Biochemist: The target is an SDR family NAD(P)-dependent oxidoreductase from Oscillatoriophycideae, possibly just one domain: MSKELFDLTGKVAIVTGAARGLGKAIAQGLANAGASVVIADIDYVEAEATARTIGNALALDVDVTVRAACLQLVNQTLTHYGKLDIMVCNAGVDIIKPAEELAENEWDAILMLT

The starting antibody Fv, numbered sequentially along each chain, is: VH: QVQLQESGPGLVEPSGTLSLTCAVSGGSNFSRQSWTWVRQTPGTGLEWIGEILGGVKTYYNPSLKSRVTISVDKSKNQFSLKLSSVIAADTAAYYCARIHHYPHYFDYWGQGTLVTVSS VL: DIQMTQSPSSLSASVGDRVSITCRASQNIGNFLNWYQQKPGKAPKLLINAASTLQSGVPSRVSGSGSGTDFTLTISSLQSEDFATYYCQQGYGPYLTFGQGTKVEIK

Co-folded model of the target and the binder:
């Protein structure tokens, strides 16, 4: 019984709102477990700073209230890594317009949170 | 294409401040980009000095951190290097470059400028 | 800090030879490894990013491989314009470092 409970080696995760705070902590935890992590945030400069601290990470800017930006985020992740295994929707926005603009199966593939 | 050009004094007295400017031209969003300084000597090879991300966040080589400042002038599309309390070992060719964030490579370089520290 | 060790420090080879340069990182850096060529009196030129992605305009005889800690730059058939010094550089961060360089001399 030596198998790690959080071994994510070879997995690819997106964390939204990950530039700082809880999202950053989640992204760091996933990376510590072996995942490649996309740090997605509207604040690109801080997202890159966080990705640099984590190491195995890629920063992408996204406004999660814009469906086209969310789709581009997924497409860029797939282009870069060839897969997406985990989606953590951590962005804390009061007004979100994702329902009619999201591909429902893309967002329903969330494994870690929400 | 993006073009970078270093400028500044080629001679600096010991204990003085090395001060260089890099002018950036071409079709990039200067304010969103990251800019870096690298130096080179025959004895130590290439050494990354530091970077400024989006005009606000800096990363400095720990060996130089106490003496280095990198800053931007967004109105002129320029960024600068200041290295204080210089010694003979700071004699080098200094390059400015653009850093691309994944996987943090230097894709556009200036031509380099030699800075000599001597009395 | 992540130390990058290149091998060999220099080599001499003839036109047409296959040459390989290795770069070893002091820790796992994934594929965050870049290669540069520098000719005398000029700035470094990016050849390869992300261990194996060839930059536009770089001849196909140049290739990169490896991941984790061990990386290789290969020139499959050396040409006279390949006389230069080659540097690896880790982009894993947060502090970026270069290898000490490998000088390739053409006989």
């Amino acid at each position: 019984m030596s198998k790690e409970l959080f071994d994510l080696t070879g997995k690819v995760a997106i964390v939204t709102g990950a530039a700082r705070g809880l999202g950053k902590a989640i992204a760091q935890g996933l990376a510590n477990a072996g995942a490649s992590v996309v740090i997605a945030d509207i604040d690109y400069v801080e997202a890159e700073a966080t990705a640099r601290t984590i190491g195995n990470a890629l920063a992408l800017d996204v406004d999660v209230t814009v469906r086209a930006a969310c789709l581009q985020l997924v497409n860029q992740t797939l282009t870069h890594y060839g897969k997406l295994d985990i989606m953590v929707c951590n962005a804390g926005v009061d007004i979100i317009k994702p329902a009619e603009e999201l591909a429902e199966n893309e967002w329903d593939a969330i494994l870690m949170l929400t | 294409q993006v073009q970078l050009q270093e400028s500044g004094p080629g001679l600096v007295e010991p204990s003085g401040t090395l001060s260089l400017t890099c002018a950036v031209s071409g079709g990039s969003n200067f304010s969103r980009q990251s800019w870096t300084w690298v130096r080179q000597t025959p004895g130590t090879g290439l050494e990354w000095i530091g970077e400024i991300l989006g005009g606000v966040k800096t990363y400095y080589n720990p060996s130089l951190k106490s003496r280095v400042t990198i800053s931007v002038d967004k109105s002129k599309n320029q960024f600068s290097l200041k290295l204080s309390s210089v010694i003979a070992a700071d004699t080098a060719a200094y390059y400015c470059a653009r850093i691309h964030h994944y996987p943090h490579y230097f894709d556009y370089w200036g031509q380099g400028t030699l800075v000599t520290v001597s009395s | 800090d992540i130390q990058m060790t290149q091998s060999p420090s220099s080599l001499s080879a003839s036109v047409g030879d296959r040459v390989s340069i290795t770069c070893r990182a002091s820790q796992n850096i994934g594929n965050f490894l870049n290669w540069y060529q520098q000719k005398p009196g000029k700035a470094p030129k990016l050849l390869i990013n992300a261990a194996s992605t060839l930059q536009s305009g770089v001849p196909s005889r140049v290739s990169g491989s490896g991941s984790g800690t061990d990386f290789t730059l290969t020139i499959s058939s050396l040409q006279s314009e390949d006389f230069a010094t080659y540097y690896c550089q880790q982009g894993y961060g947060p502090y970026l470092t270069f290898g000490q360089g490998t000088k390739v001399e053409i006989k």

Where does it sit?

Structural biologist: On the target's helix around Y44 to R52, the following loop and strand, and nearby H80. All structures and binding effects here are computed, not measured.

VH R32 lies against Y44 and forms a salt bridge with D61. Target R52 pairs with VH E51 and is flanked by VH Y59 and VH H104, which hydrogen-bonds to E48. VL F32 and VL Y92 cover the target's loop at N56.

Biochemist: What does the first trial, VL L96→A in CDR-L3, do?

Structural biologist: The predicted effect is negative. Leucine only grazes target R52, yet with alanine the complex cannot be placed reliably. The larger side chain may support the surrounding loops.

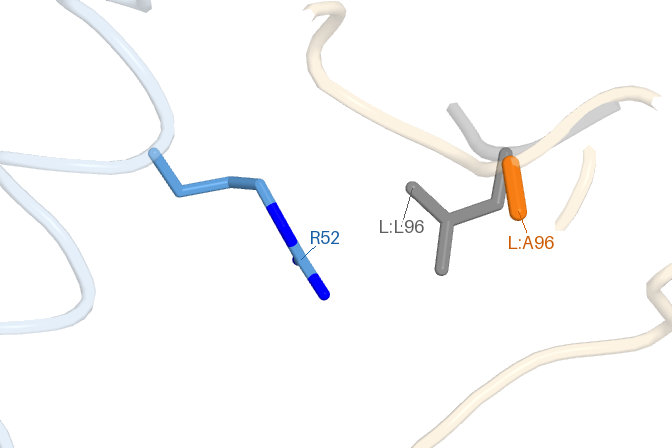
VL L96→A overlaid on the earlier pose near target R52, with the old side chain gray, the new one orange and target residues blue. In every panel, a dashed line is a polar contact in that particular model; a bond that most other predictions lack is treated as absent in the text.

Biochemist: And VH Y102→L, in CDR-H3?

Structural biologist: Predicted binding is essentially unchanged. Tyrosine rests against target L58 and H80; leucine keeps L58 and trades H80 for L60. VL F32 gains L58, while VH L53 loses A49 and VH H101 stops packing against Y44. These shifts may cancel, and tyrosine stays.

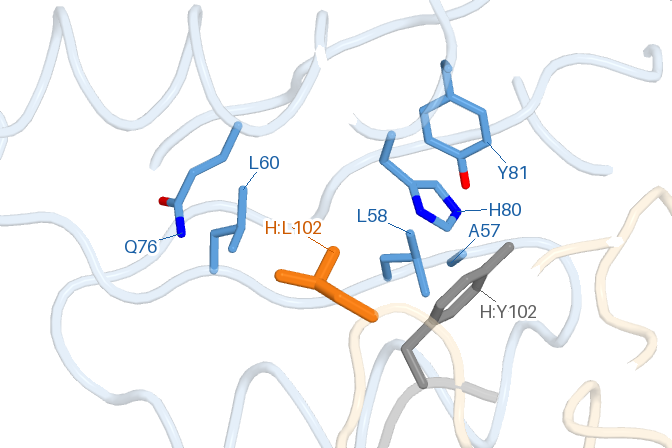
VH Y102→L with target L58, L60 and H80.

Biochemist: What about its neighbor, VH H101→N?

Structural biologist: That is expected to be a stronger binder, and becomes the best design so far. Histidine hydrogen-bonds to target Y44 and lies against Y44 and E48. Asparagine keeps the bond and the E48 contact but gives up packing against Y44. Perhaps a compact amide makes that bond more comfortably.

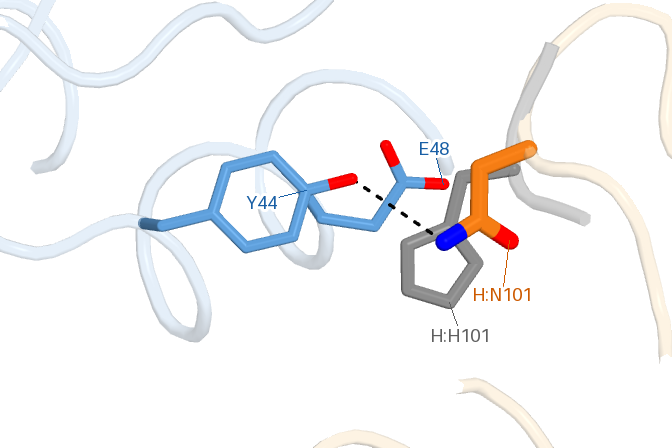
VH H101→N with target Y44 and E48.

Biochemist: With N101 in place, how does VH Y102→H fare?

Structural biologist: The predicted effect is strongly negative. Tyrosine now contacts target A57, L58 and H80, whereas the histidine variant has no dependable placement. In this background, a smaller, more polar ring may cover that partly hydrophobic patch poorly.

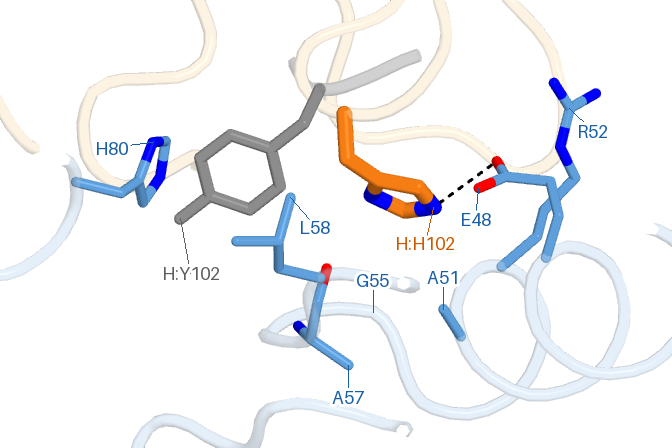
VH Y102→H with target A57, L58 and H80.

Biochemist: What happens with VH R32→Y, in CDR-H1?

Structural biologist: A much weaker binder is expected. Arginine both leans on target Y44 and pairs with D61; with tyrosine, the binding geometry is uncertain. A neutral ring cannot replace the salt bridge, which plausibly explains the loss.

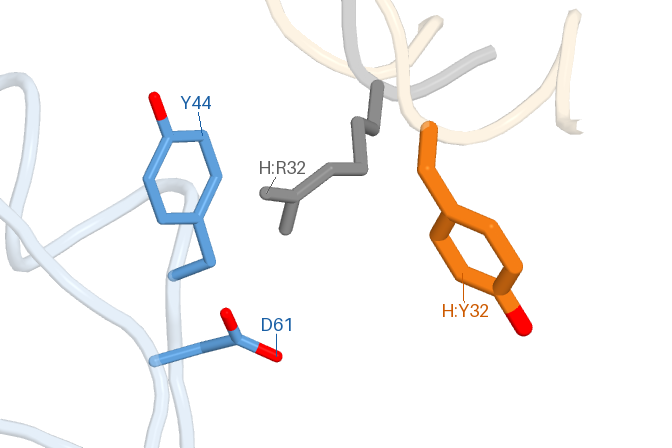
VH R32→Y with target Y44 and D61.

Biochemist: And the pair VH Y102→H + VL L96→Y?

Structural biologist: Together their predicted effect is negative. VH H102 loses target H80, keeps A57 and L58, adds A51, and hydrogen-bonds to E48 and the A57 backbone. VL Y96 hydrogen-bonds to R52, where leucine simply packed. But the bonds from VH N101 to Y44 and from the VL P94 backbone to R52 disappear, as does VL Y92's contact with G55. The gains seem not to cover the losses.

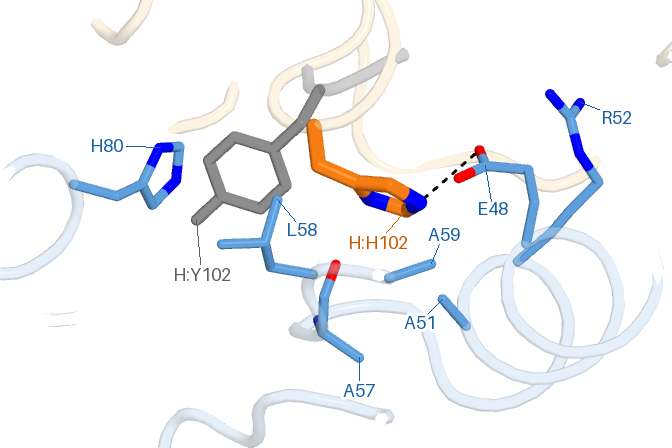
VH Y102→H with target E48, A51, A57, L58 and H80.

Biochemist: How about VH Y59→Q, in CDR-H2?

Structural biologist: The predicted effect is sharply negative. Tyrosine lies against target R52, and glutamine leaves no convincing arrangement of the complex. Aromatic faces suit arginine's flat, charged tip, so the missing ring is a likely cause.

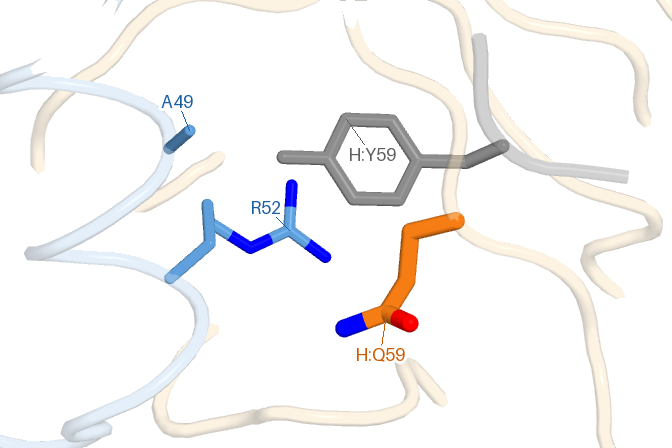
VH Y59→Q with target A49 and R52.

Biochemist: In the same loop, what does VH V56→T do?

Structural biologist: Its predicted effect is positive, making this the best design so far. Both side chains merely brush target V45, so the contacts do not explain the gain.

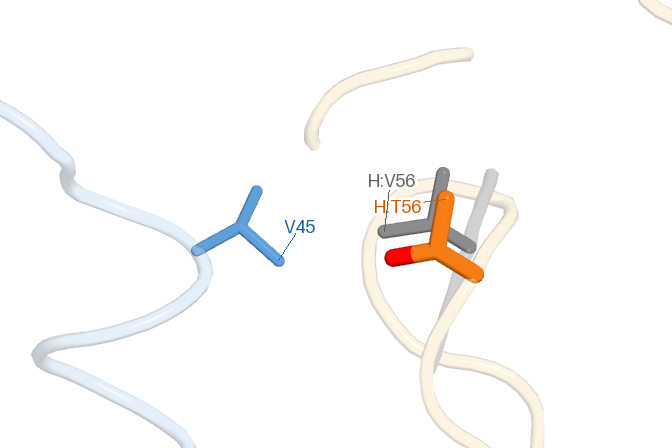
VH V56→T with target V45.

Biochemist: What does VH Y102→H give now that T56 is present?

Structural biologist: An expected weaker binder. Histidine hydrogen-bonds to target E48 and keeps L58, but loses tyrosine's contacts with A57 and H80. The polar bond apparently does not make up for that coverage.

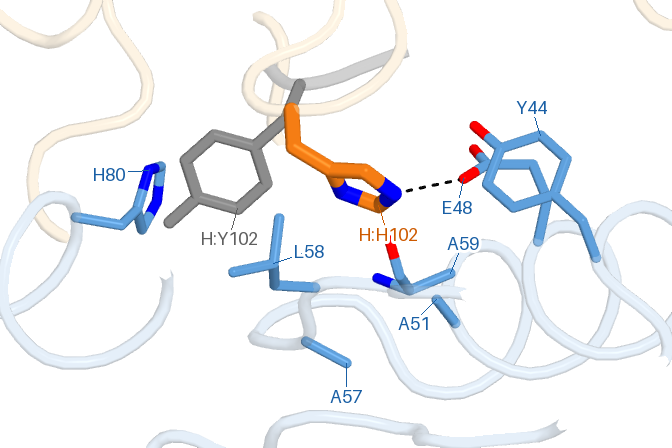
VH Y102→H with target E48, A57, L58 and H80.

Biochemist: And VH S34→A + VH Y102→H + VL Y92→F?

Structural biologist: The predicted effect is negative. Neither residue at VH 34, in CDR-H1, touches the target consistently. VH H102 keeps A57 and L58 and bonds to the A57 backbone, but misses H80. VL F92 retains G55 and loses N56. Either loss could matter; this trial cannot separate them.

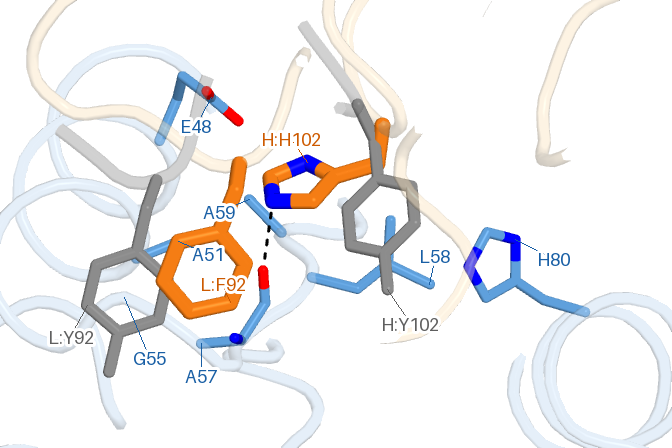
VH Y102→H + VL Y92→F with target G55, A57, L58 and H80.

Biochemist: What comes of VH S34→A + VH K57→V + VH Y59→F?

Structural biologist: This combination is expected to bind more strongly, and all three mutations enter the best design so far. VH A34 still has no steady target contact. In CDR-H2, V57 gives up lysine's salt bridge to target E46 but stays against A49, while F59 keeps R52 and adds A49. Nonpolar cover around that alanine may help, though no single mutation can be credited.

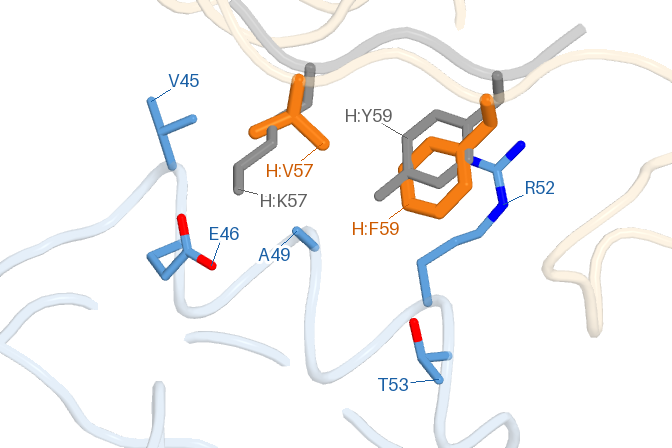
VH K57→V + VH Y59→F with target E46, A49 and R52.

Biochemist: Back in CDR-L3, what about VL Y92→L?

Structural biologist: The predicted effect is neutral, so tyrosine remains. Leucine keeps target G55 and drops N56, suggesting that this residue's contact with N56 contributes little here.

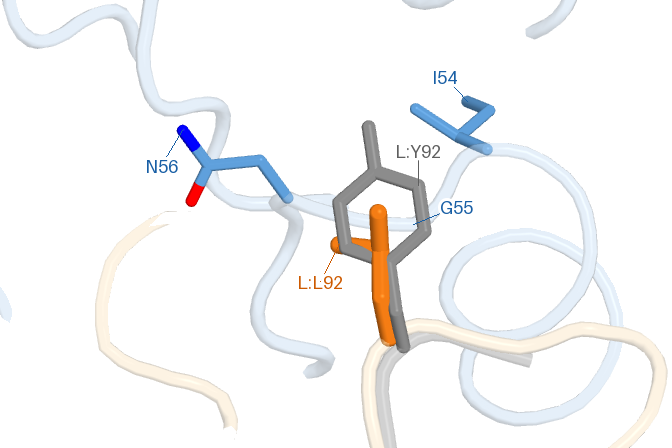
VL Y92→L with target G55 and N56.

Biochemist: And VH L53→V, in CDR-H2?

Structural biologist: That should be a far weaker binder, according to the prediction. Leucine spans target V45, E48 and A49; with valine, no trustworthy pose emerges. Valine is shorter and branches near the backbone, so it may not reach across the helix face.

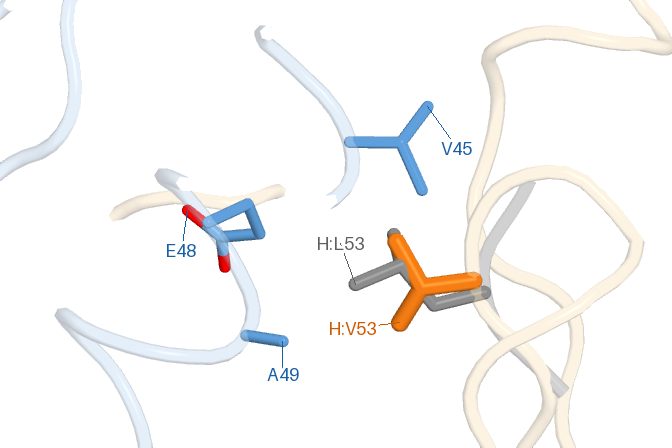
VH L53→V with target V45, E48 and A49.

Biochemist: What of VH T56→V + VH N101→R?

Structural biologist: The predicted effect is strongly negative. T56 skims target V45 and N101 hydrogen-bonds to Y44, but the variant cannot be positioned with confidence. It undoes an earlier gain at 56, and arginine may be too long at 101; their shares are unknown.

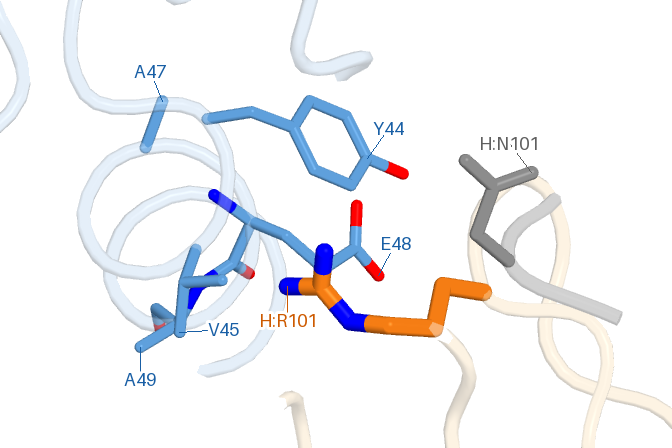
VH N101→R overlaid on the earlier pose near target Y44, V45 and E48.

Biochemist: How does VH N101→T do alone?

Structural biologist: A much weaker binder is expected. Threonine touches target E48 but loses the hydrogen bond to Y44. Histidine and asparagine both make that bond, so threonine's hydroxyl may simply fall short.

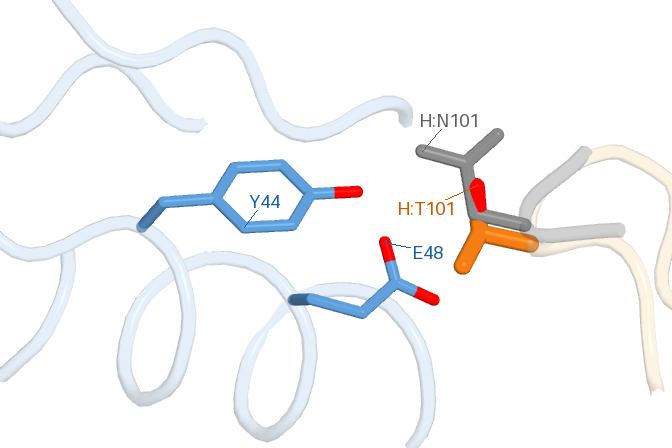
VH N101→T with target Y44 and E48.

Biochemist: And VH Y102→H + VL L96→K?

Structural biologist: The predicted effect is positive, and both join the best design so far. VH H102 keeps target L58 and H80, and replaces packing against A57 with a hydrogen bond to its backbone. VH N101 gains a bond to R52, while the VL P94 backbone loses one. VL K96 puts a positive charge near R52, where leucine packed. That would normally repel, so the contacts explain the gain only partly. Lysine is never tried alone, and the background differs from earlier histidine trials, so neither mutation gets sole credit.

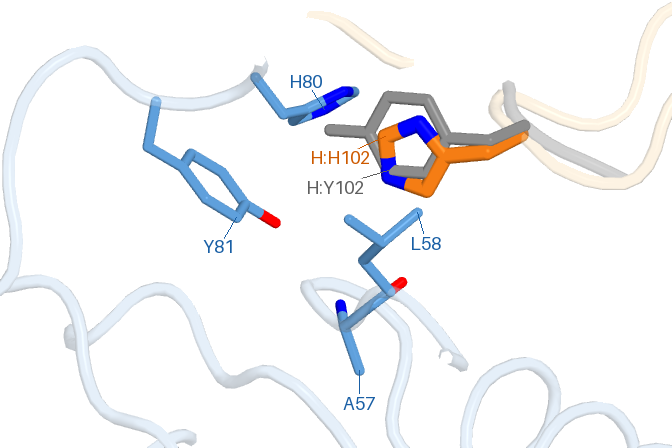
VH Y102→H with target A57, L58, H80 and Y81.

Biochemist: Which design is best overall?

Structural biologist: That last one, which carries VH S34→A + VH V56→T + VH K57→V + VH Y59→F + VH H101→N + VH Y102→H + VL L96→K. It is expected to be a far stronger binder than the start, although its modelled interface is only moderately certain. Its sequence is: VH: QVQLQESGPGLVEPSGTLSLTCAVSGGSNFSRQAWTWVRQTPGTGLEWIGEILGGTVTFYNPSLKSRVTISVDKSKNQFSLKLSSVIAADTAAYYCARIHNHPHYFDYWGQGTLVTVSS VL: DIQMTQSPSSLSASVGDRVSITCRASQNIGNFLNWYQQKPGKAPKLLINAASTLQSGVPSRVSGSGSGTDFTLTISSLQSEDFATYYCQQGYGPYKTFGQGTKVEIK

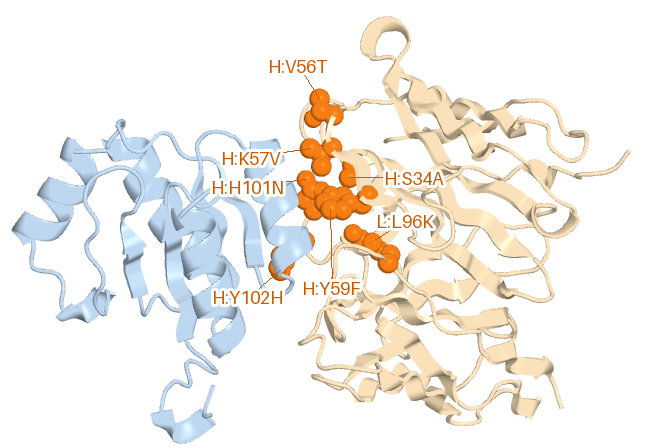
The whole final complex, with the target pale blue, the binder pale orange and side chains that differ from the start as orange spheres.

Biochemist: So what does this target want from a binder?

Structural biologist: The predictions favor arginine at VH 32 for target Y44 and D61, leucine at VH 53 across the helix, and an aromatic ring at VH 59 against R52. At VH 101 they favor asparagine, which reaches Y44 with a hydrogen bond, and at VH 56 threonine over valine. VH E51 and VH H104 retain their polar contacts with R52 and E48, but are never varied.

VH 102 needs to cover the patch around L58. Tyrosine and leucine are comparable there, while histidine is favored only in the design with VL K96, where it also keeps H80. VL 92 tolerates leucine.

The predictions argue against losing the charge at VH 32 or the ring at VH 59, shortening VH 53 or VL 96, and putting threonine at VH 101. A new hydrogen bond does not guarantee a predicted gain, particularly when existing contacts are lost.